The target is a DUF4143 domain-containing protein from Cyclonatronum, possibly a single domain of it.

Target sequence: MKKATPSQKKVLSQLIFIESFNTLMSETGLQRGELRDDLIQLINADFIHVFEPATFRQVYAYDSDRLDLFCFRATSRGLAQR

Starting antibody Fv, with each chain numbered sequentially: VH: EVQLVESGGGVVQPGRSLRLSCAASEFTDRLIVDHWVRQAPGKGLEWVALISVIGGVKYYADSVKGRFTISRDNSKNTLYLQMNSLRAEDTAVYYCAREEFDRIDPYDGMEVWGQGTTVTVSS VL: EIVMTQSPAFMSATPGDKVNISCKASQDISKALNWYQQKPGEAAIFIIQEASKRRPGISPRFSGSGYGTDFTLTINNIESEDAAYYFCLQDDKSPFTFGGGTKVEIK

The two are predicted to dock like this:
């Protein structure tokens, strides 16, 4: 089980409720590339899930270069890392 | 209990522009996806566009992409449809419709609809 | 774009009948299929969510089934107030698309 990094914990703290990529960028202060890399690692660790913003259905396949098209929410395991 | 009221319909010549408005009676802290749906005389329903409150995501039907712009002014609780380069086939009753989602269980559908506003495009 | 094909386009029914309306998707949409009822001159009413979940306040005479590409709206013990157009809508992938509609008349 991986432990969340300090920047990843900052992201997780913003994902108690579902939030967009752009909101995460503004609230965490992370640059686009930093946020993208943190989100990929958090998804792979099952600390967050990905959702379609038009339907709010969970997405299991996505283009990692286009995470800006989605929104996210922390899992119980992810929230425990904060 | 939210009510949606459309306005801005009318008769216009092809190639002209028109802006539709949809006023919502109540503000909400729920997640919202607003839609425009149209119905040509004697025809079925056609989905036109949506705007999600989260992420600023906008999607359009292929038939209107590049000509129509959906937008929302949250301070006025009002949804808009800017329709440019109008064509005869855009003649329809235009409805706004709303999905509201619980932040915990975020799936729903177009529960609330307005009464419609009529757009006629003719020479 | 996902094409939704409804059949029949129209039907006539007698009060008390059981009516089935078919909706077929051009590709797998799992259960992302909603049903709407529209009476002439009115806005649509949302009746069935996610292929089979009846919305609050909708008569238990209405039910939905299906998964993947083939979906059915069923109206049991049809009544005169059920005369309307019925539309399926897929919301699996943008652009969202309606079926062509089914007009139901009651004798």
């Amino acid at each position: 089980m991986k432990k969340a990094t300090p920047s990843q914990k900052k992201v997780l703290s913003q994902l108690i409720f579902i939030e967009s990529f752009n909101t995460l960028m503004s609230e965490t202060g992370l640059q686009r590339g930093e946020l993208r890399d943190d989100l990929i690692q958090l998804i792979n660790a099952d600390f967050i899930h990905v959702f379609e913003p038009a339907t709010f259905r969970q997405v299991y396949a996505y283009d990692s270069d286009r995470l800006d098209l989605f929104c996210f929410r922390a899992t119980s395991r992810g929230l425990a890392q904060r | 209990e939210v009510q949606l009221v459309e306005s801005g319909g009318g008769v216009v010549q092809p190639g002209r522009s028109l802006r539709l408005s949809c006023a919502a009676s109540e503000f909400t802290d729920r997640l919202i996806v607003d839609h425009w749906v149209r119905q040509a005389p004697g025809k079925g329903l056609e989905w036109v566009a949506l705007i999600s409150v989260i992420g600023g995501v906008k999607y359009y039907a292929d038939s209107v992409k590049g000509r129509f712009t959906i937008s929302r002014d949250n301070s006025k609780n009002t949804l808009y449809l800017q329709m440019n380069s109008l064509r005869a086939e855009d003649t329809a009753v235009y409805y706004c419709a709303r999905e509201e989602f619980d932040r915990i269980d975020p799936y729903d559908g177009m529960e609330v609809w307005g009464q419609g506003t009529t757009v006629t495009v003719s020479s | 774009e996902i094409v939704m094909t409804q059949s029949p386009a129209f039907m006539s029914a007698t009060p008390g009948d059981k009516v089935n309306i078919s909706c077929k998707a051009s590709q797998d949409i799992s259960k992302a299929l909603n049903w709407y009822q529209q009476k002439p001159g009115e806005a649509a009413i949302f009746i069935i969510q996610e292929a089979s979940k009846r919305r609050p306040g909708i008569s238990p005479r209405f039910s939905g089934s299906g998964y993947g590409t083939d979906f059915t709206l069923t109206i049991n013990n049809i009544e005169s107030e059920d005369a309307a157009y019925y539309f399926c809508l897929q919301d699996d992938k943008s652009p969202f698309t309606f079926g062509g509609g089914t007009k139901v008349e009651i004798k």

All structures and binding changes described here are computed predictions, not laboratory measurements.

## Heavy Ile54Arg

Heavy Ile54, in CDR-H2, lies against target Ile18, Glu19, Ser20, Pro53, Phe56 and Cys71. The Ile54Arg mutant is predicted to hold the target less well than the reference, here the starting design.

The mutant cannot be placed reliably, so its contacts are unknown. A long, charged side chain probably suits this largely nonpolar patch poorly, even with Glu19 nearby. Ile54 stays.

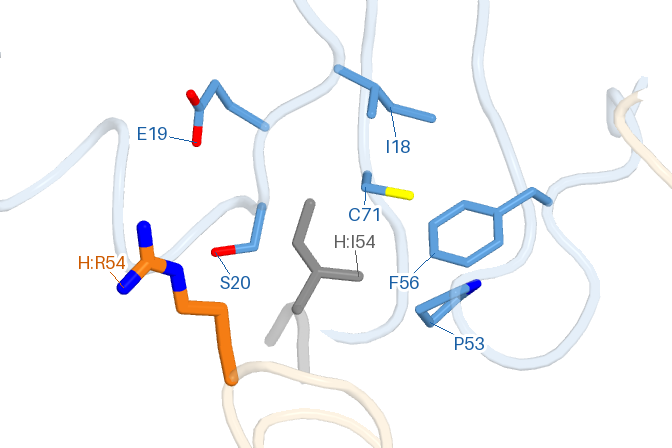
Heavy Ile54Arg laid onto the reference pose near target Ile18, Glu19, Pro53 and Phe56, with the old side chain gray, the new one orange and target residues blue. Only one of the repeated predictions is pictured each time, with dashes for its possible hydrogen bonds; the text counts only contacts that most of the models share.

## Heavy Val33Phe/Ile104Gly

Heavy Val33, in CDR-H1, rests on target Ala54, while heavy Ile104, in CDR-H3, hydrogen-bonds through its backbone to target Arg73. With both mutations made, recognition of the target is expected to deteriorate.

No dependable binding arrangement emerges. Phenylalanine may crowd Ala54, or glycine may loosen CDR-H3, but the two effects cannot be separated. Neither mutation is kept.

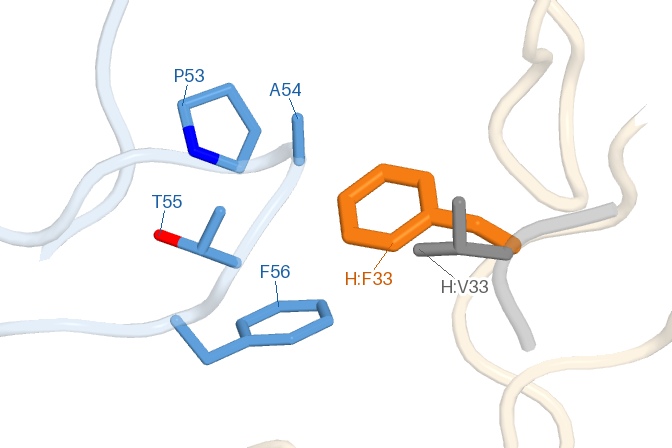
Heavy Val33Phe laid onto the reference pose beside target Pro53, Ala54, Thr55 and Phe56.

## Heavy Gly55Val

Heavy Gly55, in CDR-H2, only grazes target Ser20 and Asn22. Following Gly55Val, the complex shows greatly improved predicted binding.

The valine meets target Pro53 and the helical residue Leu69, probably covering nonpolar surface that glycine leaves open. Heavy Ile54 loses target Ser20, while heavy Arg103 gains a hydrogen bond to the target Ile18 backbone and heavy Ile104 reaches target Phe17. This mutant becomes the reference.

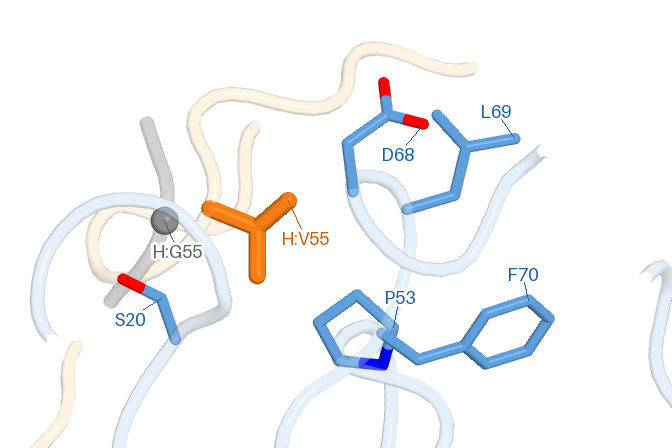
Heavy Gly55Val with target Ser20, Pro53, Asp68, Leu69 and Phe70.

## Light Asp92Arg

Light Asp92, in CDR-L3, makes only glancing contact with target Arg57. Given Asp92Arg, computed binding stays about level.

The arginine is just as marginal a contact, although heavy Arg103 picks up target Phe17 and a backbone-to-backbone hydrogen bond with Ile18. Tolerance of a charge reversal suggests that light position 92 contributes little to holding Arg57. The reference is unchanged.

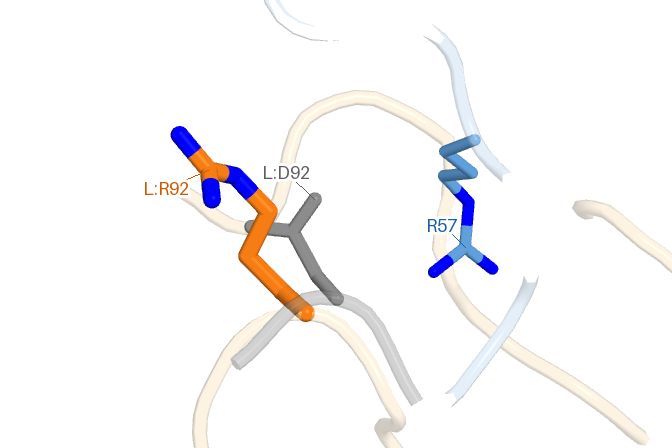
Light Asp92Arg beside target Arg57.

## Heavy Leu50Asn/Ser52Asp

In CDR-H2, heavy Leu50 contacts target Ala54, and heavy Ser52 sits against target Pro53 and hydrogen-bonds to its backbone. Of the reference and this mutant, the better predicted binder is the reference.

Asn50 hardly reaches Ala54, and Asp52 touches Pro53 without the hydrogen bond. Heavy Ile54 trades target Ile18 and Glu19 for Ser20. Added polarity and charge probably suit the nonpolar Pro53–Ala54 stretch poorly, though neither mutation can be blamed alone. Both are dropped.

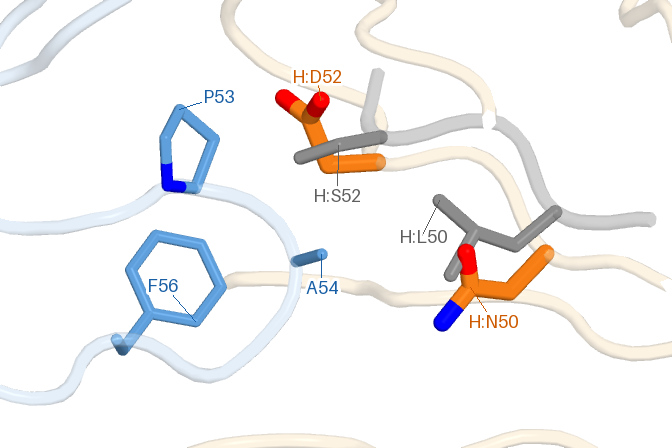
Heavy Leu50Asn/Ser52Asp with target Pro53, Ala54 and Phe56.

## Heavy Ser52Ala

This mutation removes the hydroxyl from heavy Ser52, which touches target Pro53 and hydrogen-bonds to its backbone. The mutant is predicted to hold the target better than the reference.

Alanine keeps the Pro53 contact without the hydrogen bond, and heavy Val57 no longer rests on that proline. The bond is evidently dispensable, perhaps because it does not repay the cost of burying a hydroxyl. Ser52Ala joins Gly55Val in the reference.

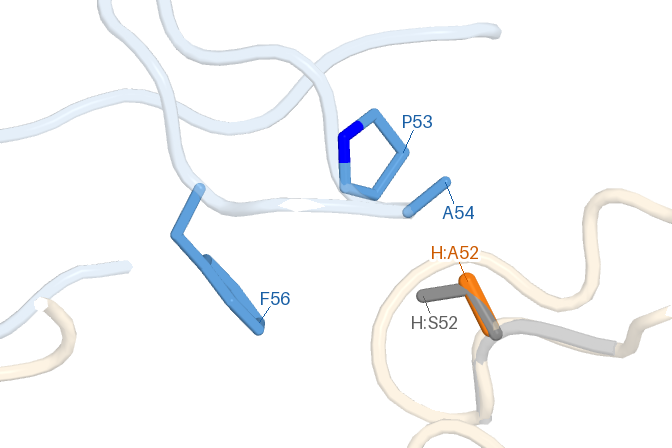
Heavy Ser52Ala with target Pro53, Ala54 and Phe56.

## Heavy Val33Pro/Ala52Val

Heavy Val33 and Ala52 contact target Ala54 and Pro53, respectively. If both are mutated, modelled recognition deteriorates sharply.

Pro33 meets target Phe56 instead of Ala54, while Val52 stays on Pro53. Heavy Ile54 loses target Ile18, Glu19 and Phe56, taking up Ser20 and a backbone hydrogen bond to Asn22, and heavy Arg103 gains target Phe17. Either proline's backbone constraint or valine's extra bulk could be pulling Ile54 off its patch. The reference stands.

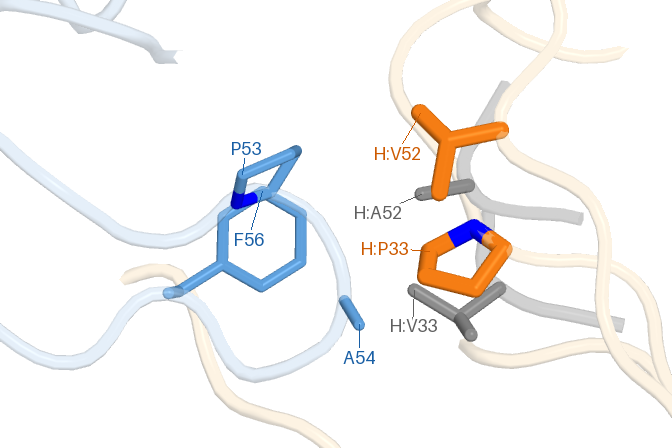
Heavy Val33Pro/Ala52Val with target Pro53, Ala54 and Phe56.

## Heavy Val33Tyr/Arg103Ile

Heavy Val33 rests on target Ala54, and heavy Arg103, in CDR-H3, here only brushes target Phe17, Ile18, Glu19 and Arg73. Following the two mutations, the complex shows severely impaired predicted binding.

The mutant's position on the target is uncertain. Tyrosine may be too large for position 33, and isoleucine gives up a positive charge near Glu19, so either could be responsible. Neither is carried forward.

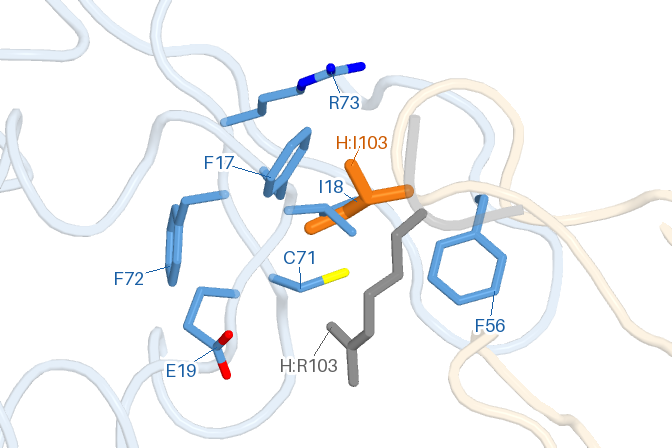
Heavy Arg103Ile laid onto the reference pose near target Phe17, Ile18, Glu19 and Arg73.

## Heavy Tyr107Glu

Heavy Tyr107, in CDR-H3, touches target Arg57 in the starting design but has no consistent target contact in the reference. With Tyr107Glu, predicted binding stays roughly level.

Glutamate finds no lasting partner on the target either, which probably explains why so large a chemical change matters so little. The reference keeps Tyr107.

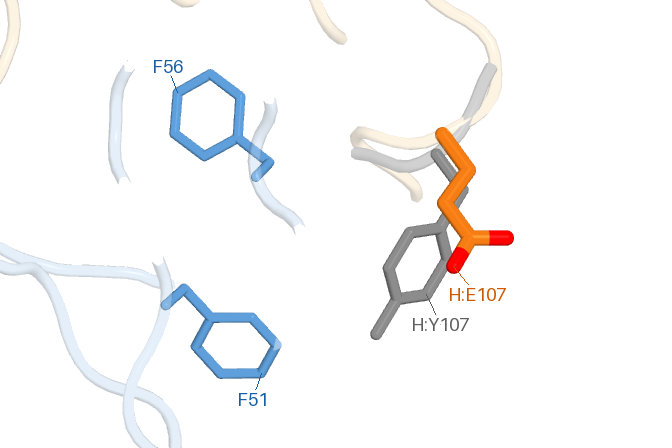
Heavy Tyr107Glu with target Phe51 and Phe56.

## Heavy Val55Leu

Heavy Val55 lies against target Pro53 and Leu69. Between the reference and Val55Leu, the predictions favor the reference by a wide margin.

The mutant has no trustworthy modelled placement. Since valine outperforms both glycine and leucine, the site seems to need a particular size and shape, and leucine's longer reach may overfill it. Val55 is retained.

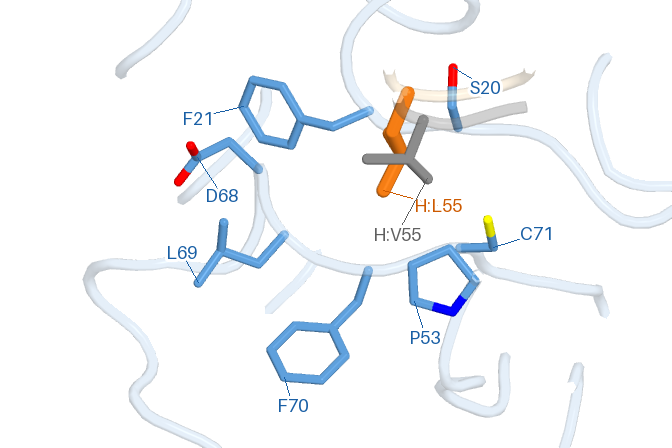
Heavy Val55Leu with target Ser20, Phe21, Pro53, Leu69 and Cys71.

## Heavy Val33Ile

This mutation adds one methylene group to heavy Val33, which contacts target Ala54. The mutant is predicted to hold the target far less well than the reference.

Isoleucine keeps Ala54 and also reaches target Phe56, so the contacts alone do not explain the loss. A tight space is a plausible inference, consistent with the paired mutants carrying phenylalanine or tyrosine here. Val33 stays.

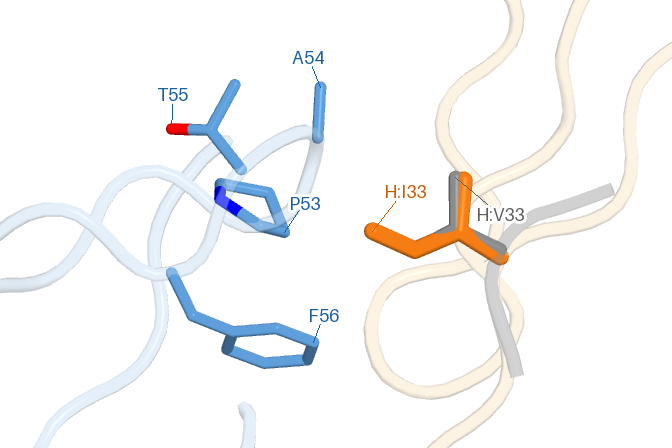
Heavy Val33Ile with target Pro53, Ala54, Thr55 and Phe56.

## Heavy Phe101Asp

Heavy Phe101, in CDR-H3, lies against target Phe56. Should it become aspartate, recognition is expected to deteriorate greatly.

The complex cannot be modelled with confidence. The likely cost is losing an aromatic partner for Phe56 while putting a charge beside its nonpolar ring. The mutation is discarded.

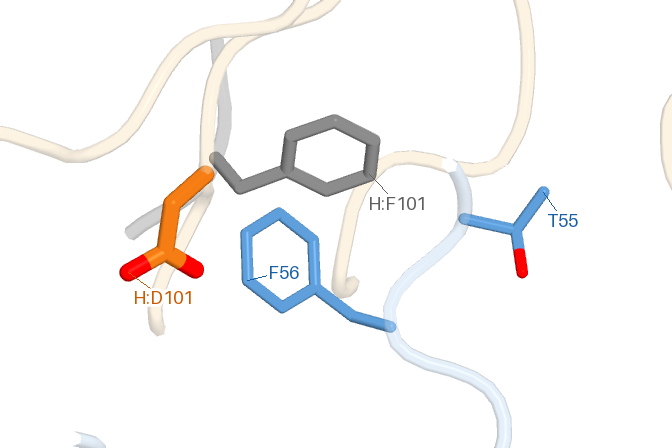
Heavy Phe101Asp laid onto the reference pose beside target Thr55 and Phe56.

## Heavy Tyr107Glu/Met110Lys

Neither heavy Tyr107 nor heavy Met110, both in CDR-H3, touches the target consistently. Following these mutations, the complex shows improved predicted binding.

The new residues also lack stable target contacts. Elsewhere, heavy Val33 gains target Phe56, heavy Phe101 gains Thr55 and heavy Arg103 gains Phe17, while heavy Tyr59 loses its hydrogen bond to target Glu52. Tyr107Glu alone is neutral, so the gain appears to need Met110Lys, either by itself or together with the glutamate. An indirect effect on the shape of CDR-H3 is plausible. Both mutations enter the reference.

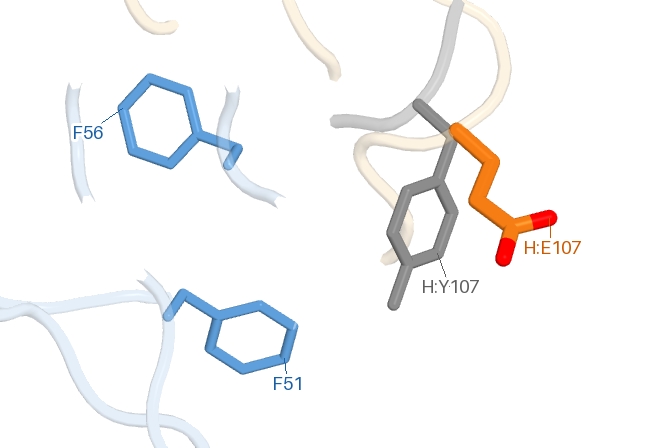
Heavy Tyr107Glu with target Phe51 and Phe56.

## Light Asp91Glu

Light Asp91, in CDR-L3, touches target Thr55 and holds target Arg57 by a salt bridge and a backbone hydrogen bond. Given Asp91Glu, computed binding drops.

The hydrogen bond survives, but the salt bridge and Thr55 contact disappear, and heavy Ile104 loses its packing against target Arg73. The charge is the same, so the longer side chain probably misplaces the carboxylate. Asp91 is kept.

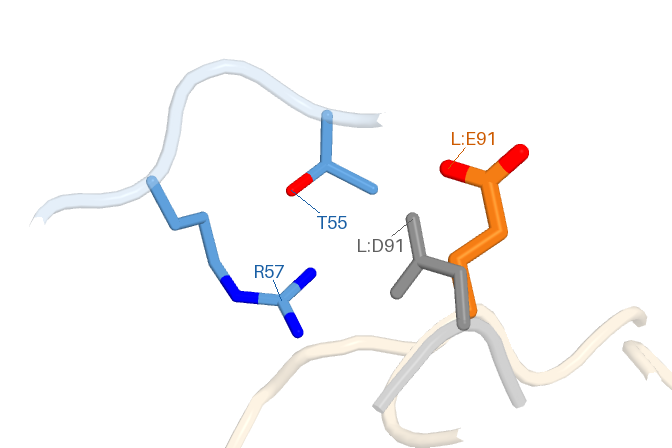
Light Asp91Glu with target Thr55 and Arg57.

## Heavy Phe101Ile

Heavy Phe101 now contacts both target Thr55 and Phe56. Of the reference and Phe101Ile, the stronger predicted binder is the reference.

Isoleucine retains only Phe56. Heavy Val33 loses target Ala54, heavy Arg103 its backbone bond to Ile18, and heavy Ile104 its packing against Arg73. New contacts from heavy Val57 to target Leu69 and heavy Tyr59 to Glu52 do not compensate. The predicted penalty is milder than for aspartate, though against a different reference, suggesting that nonpolar character helps but the broad ring fits best. Phe101 stays.

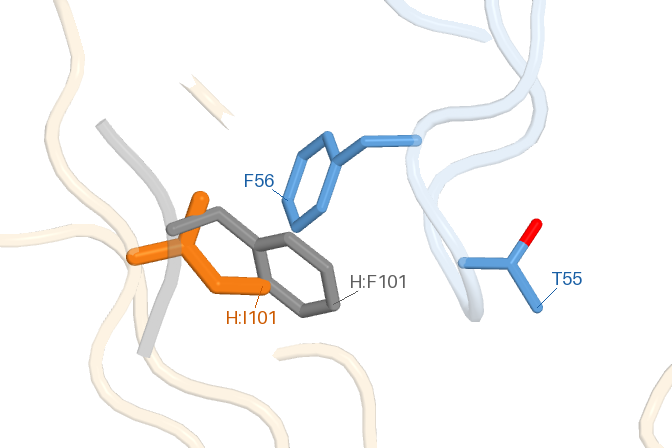
Heavy Phe101Ile with target Thr55 and Phe56.

## The resulting design

The best design carries heavy Ser52Ala/Gly55Val/Tyr107Glu/Met110Lys and an unchanged light chain. It is predicted to bind far better than the starting design, with a confidently modelled interface.

Final sequence: VH: EVQLVESGGGVVQPGRSLRLSCAASEFTDRLIVDHWVRQAPGKGLEWVALIAVIVGVKYYADSVKGRFTISRDNSKNTLYLQMNSLRAEDTAVYYCAREEFDRIDPEDGKEVWGQGTTVTVSS VL: EIVMTQSPAFMSATPGDKVNISCKASQDISKALNWYQQKPGEAAIFIIQEASKRRPGISPRFSGSGYGTDFTLTINNIESEDAAYYFCLQDDKSPFTFGGGTKVEIK

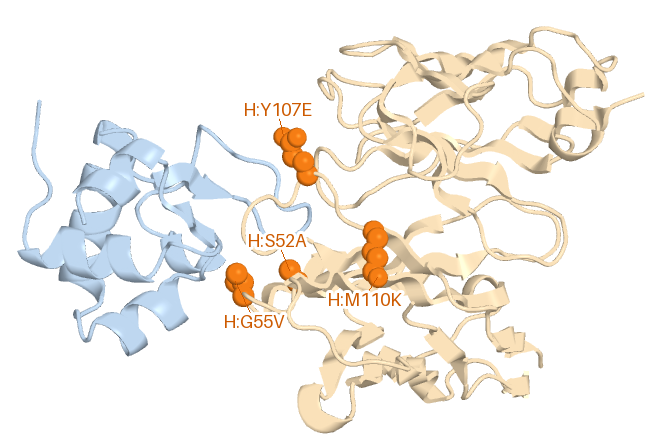
The whole final complex, with the target pale blue, the binder pale orange and the side chains that differ from the start as orange spheres.

## What the predictions favor

The predictions favor closely fitted nonpolar side chains around the target loop from Pro53 to Phe56. On the heavy chain, these are alanine at 52 against Pro53, valine at 55 against Pro53 and Leu69, valine at 33 against Ala54 and Phe56, isoleucine at 54 against Ile18, Glu19 and Phe56, and phenylalanine at 101 against Thr55 and Phe56. Heavy Leu31 and Pro106 and light Phe96 complete this surface but are untested, and heavy Leu50, on Ala54, is changed only in a pair.

Charge belongs at the flanks. Target Arg57 forms salt bridges with light Glu50 and Asp91, and aspartate is preferred to glutamate at 91. Heavy Arg103 pairs with target Glu19 and heavy Ile104 covers Phe17 and Arg73, though neither is tested alone. Away from direct contact, heavy Glu107 with Lys110 is favored, while light position 92 tolerates either charge.

The predictions argue against extra bulk at heavy 33 or 55, against arginine at heavy 54, and against replacing the ring at heavy 101. A snug fit appears to count for more than an additional contact or hydrogen bond.